User: The target is a secretion system C-terminal sorting domain-containing protein from unclassified Bacteroidota, possibly just one domain of it. How does this nanobody sit on it?

Target: MALSPNPALNVVKVLNAQEVERVVFYDTLGRKLASFTQDFETLEISNLPKGILLVEIGTLQGQTEIFKLLKI

Starting nanobody: QVKLEESGGGLVQAGRSLRLSCAASEHLDGYRMIGWFRQAPGKERESVAVIWQGFDIISYADSVKGRFTISRDNAKKTLYLQMNSLKPEDTAVYYCAALVGLFLEFDSWGQGTQVTVSS

Backbone model:
């Protein structure tokens, strides 16, 4: 799984998202900024703060990965 | 689920220092995010300092930058918060937390330790 583009302006796509159940965006202090349970090809993030975001992607099998995303 | 216990709180004059400790029932190096949070009376709980262990990112709330330092001792299974130049505004119950799972919800919280800073 991967996120594109990075850096991101307004929209982020989850690559290889076949098994994805949830995507959650956090700031670097761990505050939840947004949560998505569908439409993983077009995650709308224009309202999220600029800077480093941590993105947790969870799968239907219970696997999780965390990605560093630069929001511009 | 890890068990966490905070210690080191107390009453201290403004401008002084305290060091908080968080003893864990297991090694902390398996957790994705570990950190310190605080809650003042009548206010929401806020992040103070966190470590994102997979990215070597340490982040501090703006209100504590330059004064507080988070660190860990993996051999002792302990997380620390060094609090220098304390202000009355730092008065709160301080909690440690550790996260492994989805949603970056904390899997475990300590019971809290009170820090009171007098002017």

Model: All structures and binding effects here are model predictions, untested by experiment. Numbering is sequential along each chain, not an antibody scheme.

The nanobody covers several strands and a loop. Its Ser47, Val50, Trp52 and Ser59 gather around the target's Thr28–Gly30 loop, while CDR2's Phe55 rests on target Leu54, Ile66, Phe67 and Lys68. CDR1's Arg32 forms a salt bridge with target Glu56, and the CDR3 backbone hydrogen-bonds to target Tyr26 and Glu56.

User: What does Ile57Leu do in CDR2?

Model: It scores level with the start, which remains the baseline. Isoleucine packs against target Thr28, whereas leucine only grazes Thr28, Ile52 and Leu54, suggesting a peripheral position.

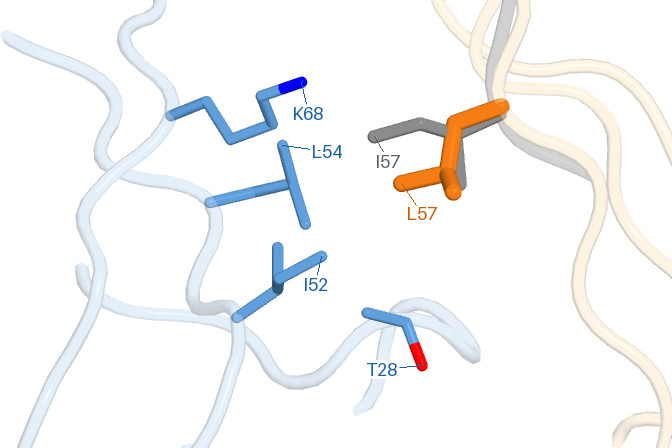
Ile57Leu near target Thr28, Ile52 and Leu54, with the old side chain gray, the new orange and target residues blue. Throughout, dashed lines are the polar contacts of just the one model drawn; the discussion ignores those that don't recur across predictions.

User: And Arg32Gly with Phe103Asp?

Model: The pair is predicted to diminish binding and is dropped. Glycine gives up arginine's bonds to target Glu56 and Thr64. In CDR3, aspartate forms a salt bridge with target Lys32 but abandons phenylalanine's packing on target Arg22 and Val24. Either loss could be responsible.

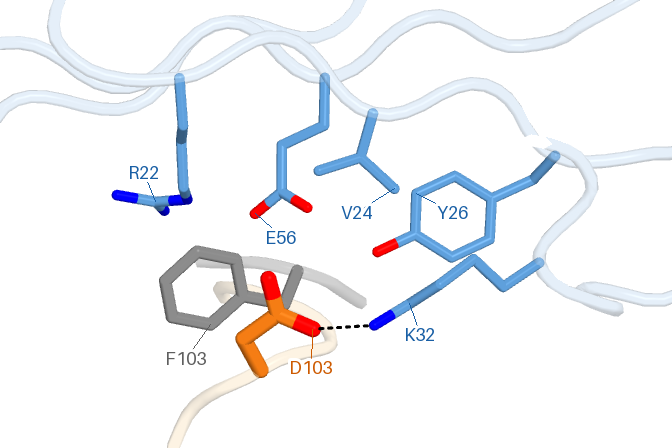
Phe103Asp with target Arg22, Val24 and Lys32.

User: What about Leu104Phe in CDR3?

Model: The calculation is indifferent, so leucine stays. Leucine packs on target Tyr26 and Ile66 and makes backbone hydrogen bonds, while phenylalanine merely brushes target Lys32. The contacts don't explain the tie.

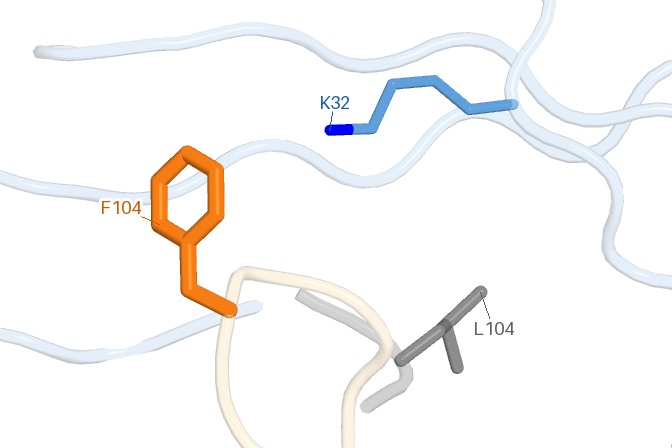
Leu104Phe near target Lys32, with the old binder overlaid on the new pose.

User: Gly101Lys and Leu102Tyr together?

Model: This mutant scores about even, and the baseline stands. Glycine hardly meets target Glu56, and lysine adds a backbone hydrogen bond to target Thr64. However, tyrosine loosens leucine's packing there, and the binder's Arg32 loses a bond to it. These effects may cancel.

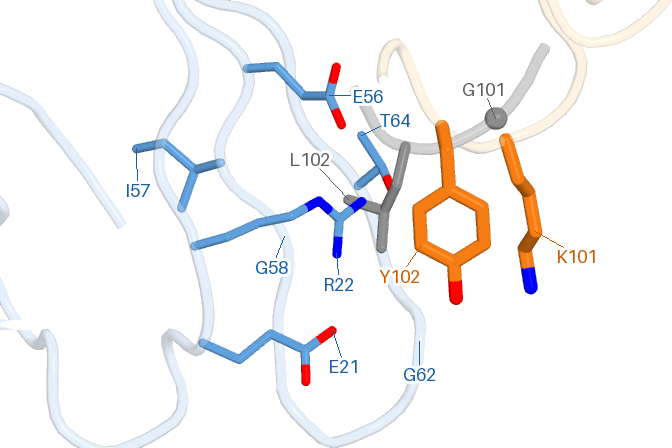
Gly101Lys and Leu102Tyr near target Glu56 and Thr64.

User: How about Arg32Ile, Val50Asp, Ser59Asp and Phe103Val?

Model: They are strongly disfavored by the calculation and discarded. No reliable pose emerges, so the new contacts are unknown. The changes remove arginine's salt bridge, shrink the side chain on target Val24, and put acids where the binder meets target Thr28 and Leu29. Burying charge against leucine is plausibly costly, but no change is isolated.

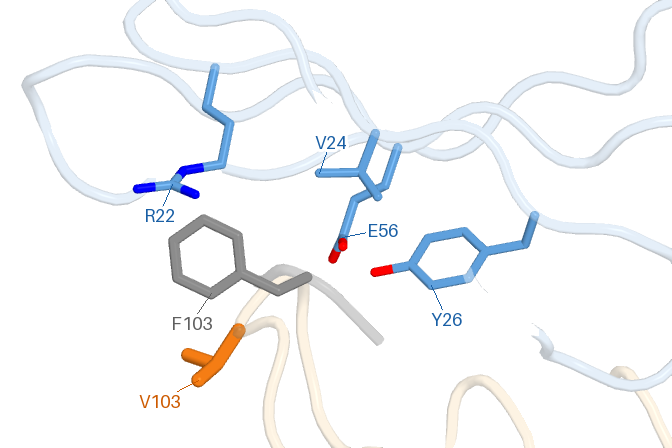
Phe103Val overlaid on the earlier pose, beside target Arg22 and Val24.

User: And Gly101Ser alone?

Model: It is predicted to boost binding and becomes the baseline. Serine hydrogen-bonds to target Glu56, which glycine scarcely reached; a small hydroxyl probably suits that carboxylate. The binder's Trp52 also gains packing on target Ile66, and its Leu102 on target Tyr26, while its Arg32 now pairs with target Glu65.

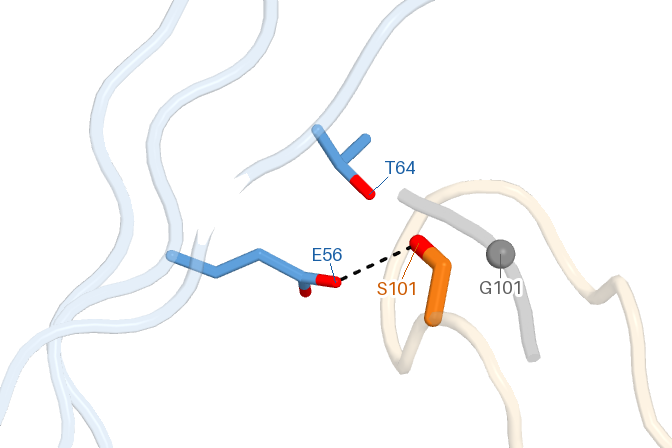
Gly101Ser with target Glu56 and Thr64.

User: What does Phe103Leu do?

Model: It is computed to be neutral and is not kept. Leucine preserves the packing on target Arg22, Val24 and Thr64 and the backbone bond to Glu56, so an aromatic ring seems optional.

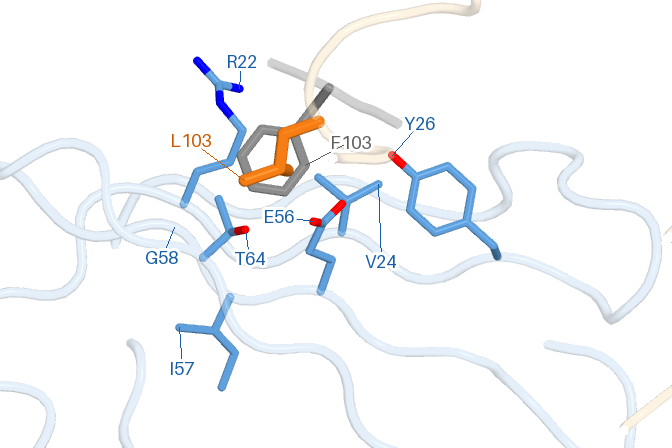
Phe103Leu against target Arg22, Val24 and Glu56.

User: Arg32Thr, Val50Ile, Ser101Lys and Phe103Gln?

Model: The mutant ties with the baseline, which stays. Threonine keeps only arginine's packing on target Ile66, and isoleucine covers target Leu29 as valine does. Lysine trades serine's bond to target Glu56 for one to the target's Gly62 backbone. Glutamine leaves target Val24 but hydrogen-bonds to Arg22. The new bonds may offset the losses.

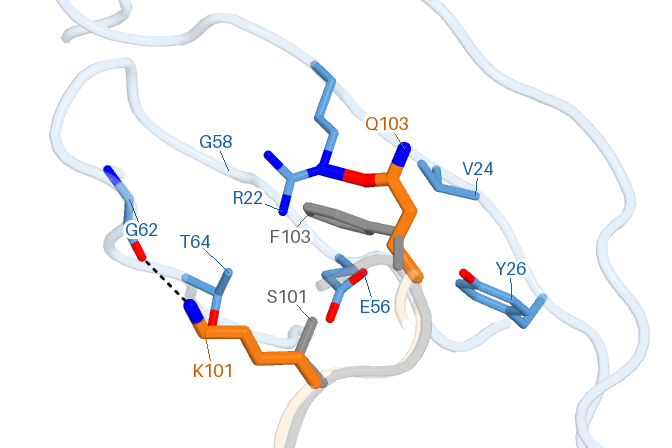
Ser101Lys and Phe103Gln near target Arg22, Glu56 and Gly62.

User: What happens with Trp52Val?

Model: Predicted binding is essentially unchanged, and tryptophan stays. Valine keeps target Leu54 but loses Ile66 and Thr28, including a hydrogen bond. The binder's Arg32 regains target Glu56 and its Met33 meets target Leu29, perhaps compensating.

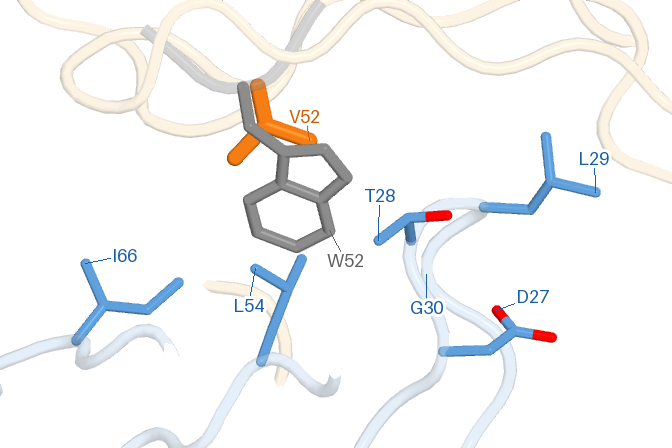
Trp52Val near target Thr28, Leu54 and Ile66.

User: And Arg32His, Trp52Leu, Val100Pro and Ser101Gly?

Model: The set scores far below the baseline and is dropped. Histidine loses arginine's bonds to target Thr64 and Glu65, and leucine loses tryptophan's bond to target Thr28. Proline replaces a marginal contact with none, and glycine forfeits serine's bond to target Glu56. The binder's Phe103 also leaves target Arg22 and Val24. Proline may distort CDR3, though the cause is unresolved.

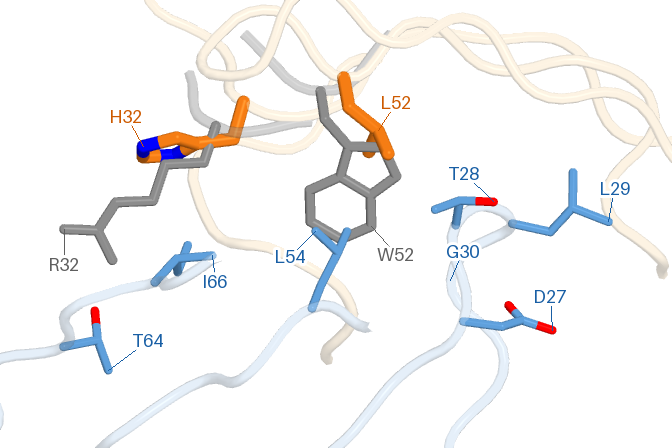
Trp52Leu and Arg32His near target Thr28, Thr64 and Ile66.

User: What about Phe103Tyr?

Model: It scores much the same, so phenylalanine remains. The ring still lies on target Arg22 and Val24, and an added hydrogen bond to the target's Gly58 backbone brings no evident benefit.

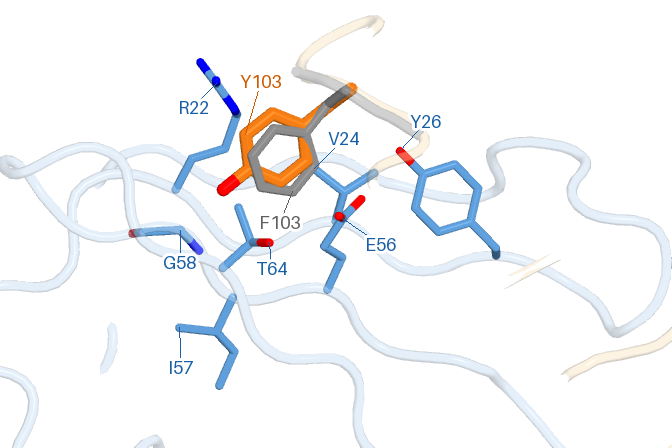
Phe103Tyr with target Arg22, Val24 and Gly58.

User: Arg32Lys with Gly54Gln?

Model: The pair is computed to be favorable, and both changes enter the baseline. Lysine keeps a hydrogen bond to target Thr64 and packing on Glu65 and Ile66, though not the salt bridge. In CDR2, where glycine had no lasting contact, glutamine hydrogen-bonds to the target's Ile66 backbone. An amide suits exposed backbone, but neither change is tried alone.

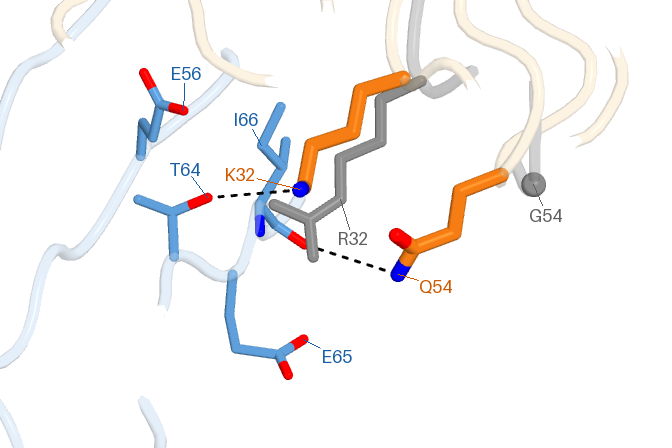
Arg32Lys and Gly54Gln beside target Thr64, Glu65 and Ile66.

User: And Phe55Leu?

Model: It is predicted to diminish binding, so phenylalanine stays. The ring spans target Leu54, Ile66, Phe67 and Lys68, whereas leucine reaches only Leu54, and the binder's Gln54 loses its hydrogen bond. This largely hydrophobic patch seems to need a broad side chain.

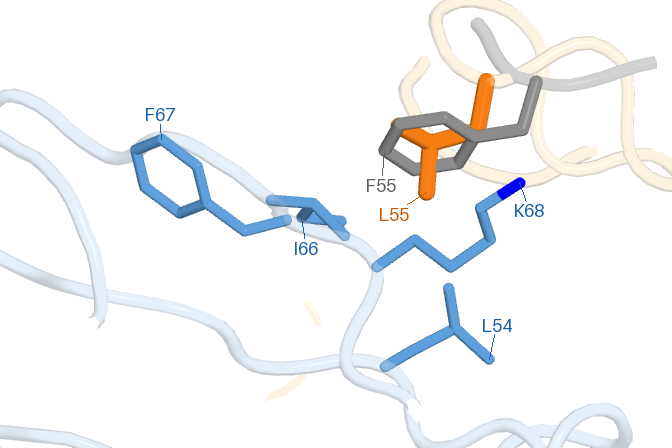
Phe55Leu against target Leu54, Ile66, Phe67 and Lys68.

User: How about Gln53Val, Ile57Leu, Val100Arg and Leu104Arg?

Model: They are favored by the calculation and all join the baseline. Binder position 53 stays off the target, and 57 and 100 still only skim it. Leu104 by now packs just on target Thr64; arginine keeps that and adds a salt bridge to target Glu21, a hydrogen bond to the target's Thr59 backbone and packing on Gly62. That reach is a plausible explanation, though it is not isolated.

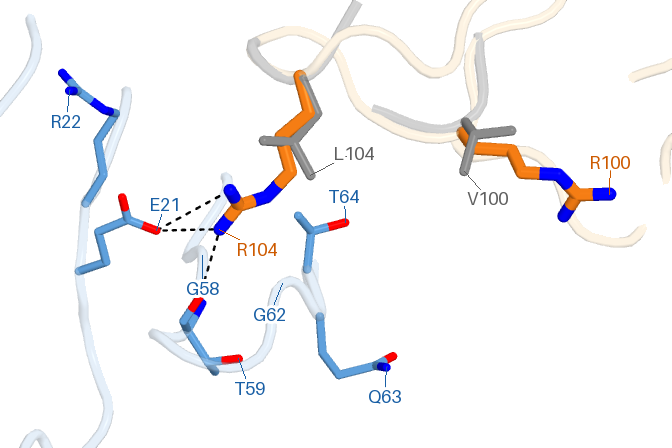
Leu104Arg and Val100Arg near target Glu21, Thr59 and Thr64.

User: What does Phe55Pro do?

Model: It scores below the baseline and is discarded. Proline keeps target Leu54 and Lys68 but loses Ile66 and Phe67, and the binder's Lys32 lets go of target Thr64 and Glu65. As with leucine, a smaller side chain apparently covers too little.

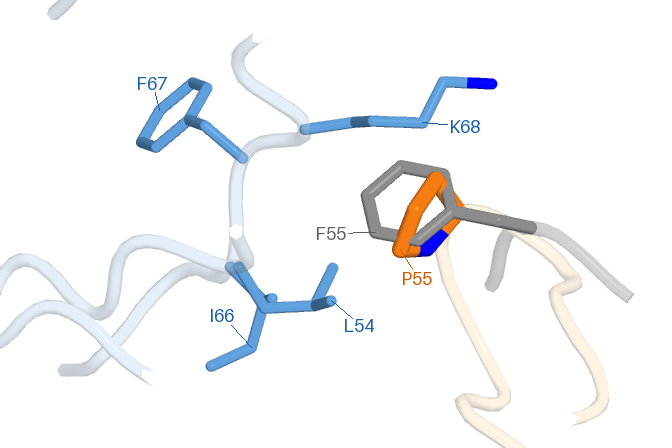
Phe55Pro against target Leu54, Ile66, Phe67 and Lys68.

User: And Phe103Tyr with Arg104Tyr?

Model: The calculation has no preference, so the baseline stands. Tyr103 keeps the packing on target Arg22 and Val24 and adds a hydrogen bond to Arg22. Tyr104 hydrogen-bonds to target Glu21 in place of the salt bridge and stays on Thr64, but loses Thr59 and Gly62. A positive charge seems dispensable here.

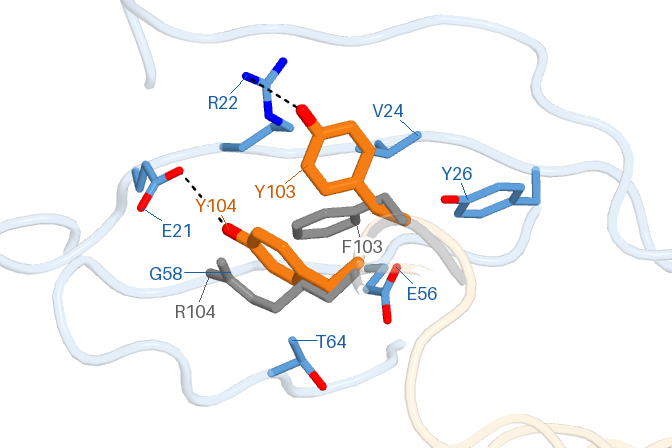
Phe103Tyr and Arg104Tyr near target Glu21, Arg22 and Thr64.

User: Which design comes out best?

Model: The one carrying Arg32Lys, Gln53Val, Gly54Gln, Ile57Leu, Val100Arg, Gly101Ser and Leu104Arg. It scores far above the start, with a confidently predicted interface.

Final nanobody: QVKLEESGGGLVQAGRSLRLSCAASEHLDGYKMIGWFRQAPGKERESVAVIWVQFDLISYADSVKGRFTISRDNAKKTLYLQMNSLKPEDTAVYYCAALRSLFREFDSWGQGTQVTVSS

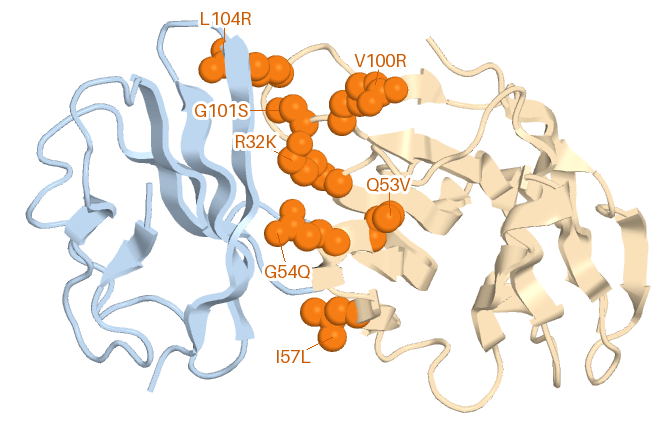
The whole final complex, target pale blue and binder pale orange, with changed side chains as orange spheres.

User: What does this target want from a binder?

Model: The predictions favor a broad aromatic at binder position 55, over target Leu54, Ile66 and Phe67, and serine at 101, bonding to target Glu56. Single changes support both.

Combined changes suggest lysine at binder 32 and glutamine at 54, along target Thr64–Ile66, and a long hydrogen-bond donor at 104, such as arginine or tyrosine, toward target Glu21. Binder 103 accepts phenylalanine, tyrosine or leucine over target Arg22 and Val24, with the CDR3 backbone bonded to Tyr26 and Glu56. The binder's Ser47, Val50, Trp52 and Ser59 hold the target's loop, although valine is tolerated at 52.

The predictions argue against shrinking Phe55. Less certainly, since these appear only in combinations, they argue against acids at binder 50, 59 or 103 and proline at 100.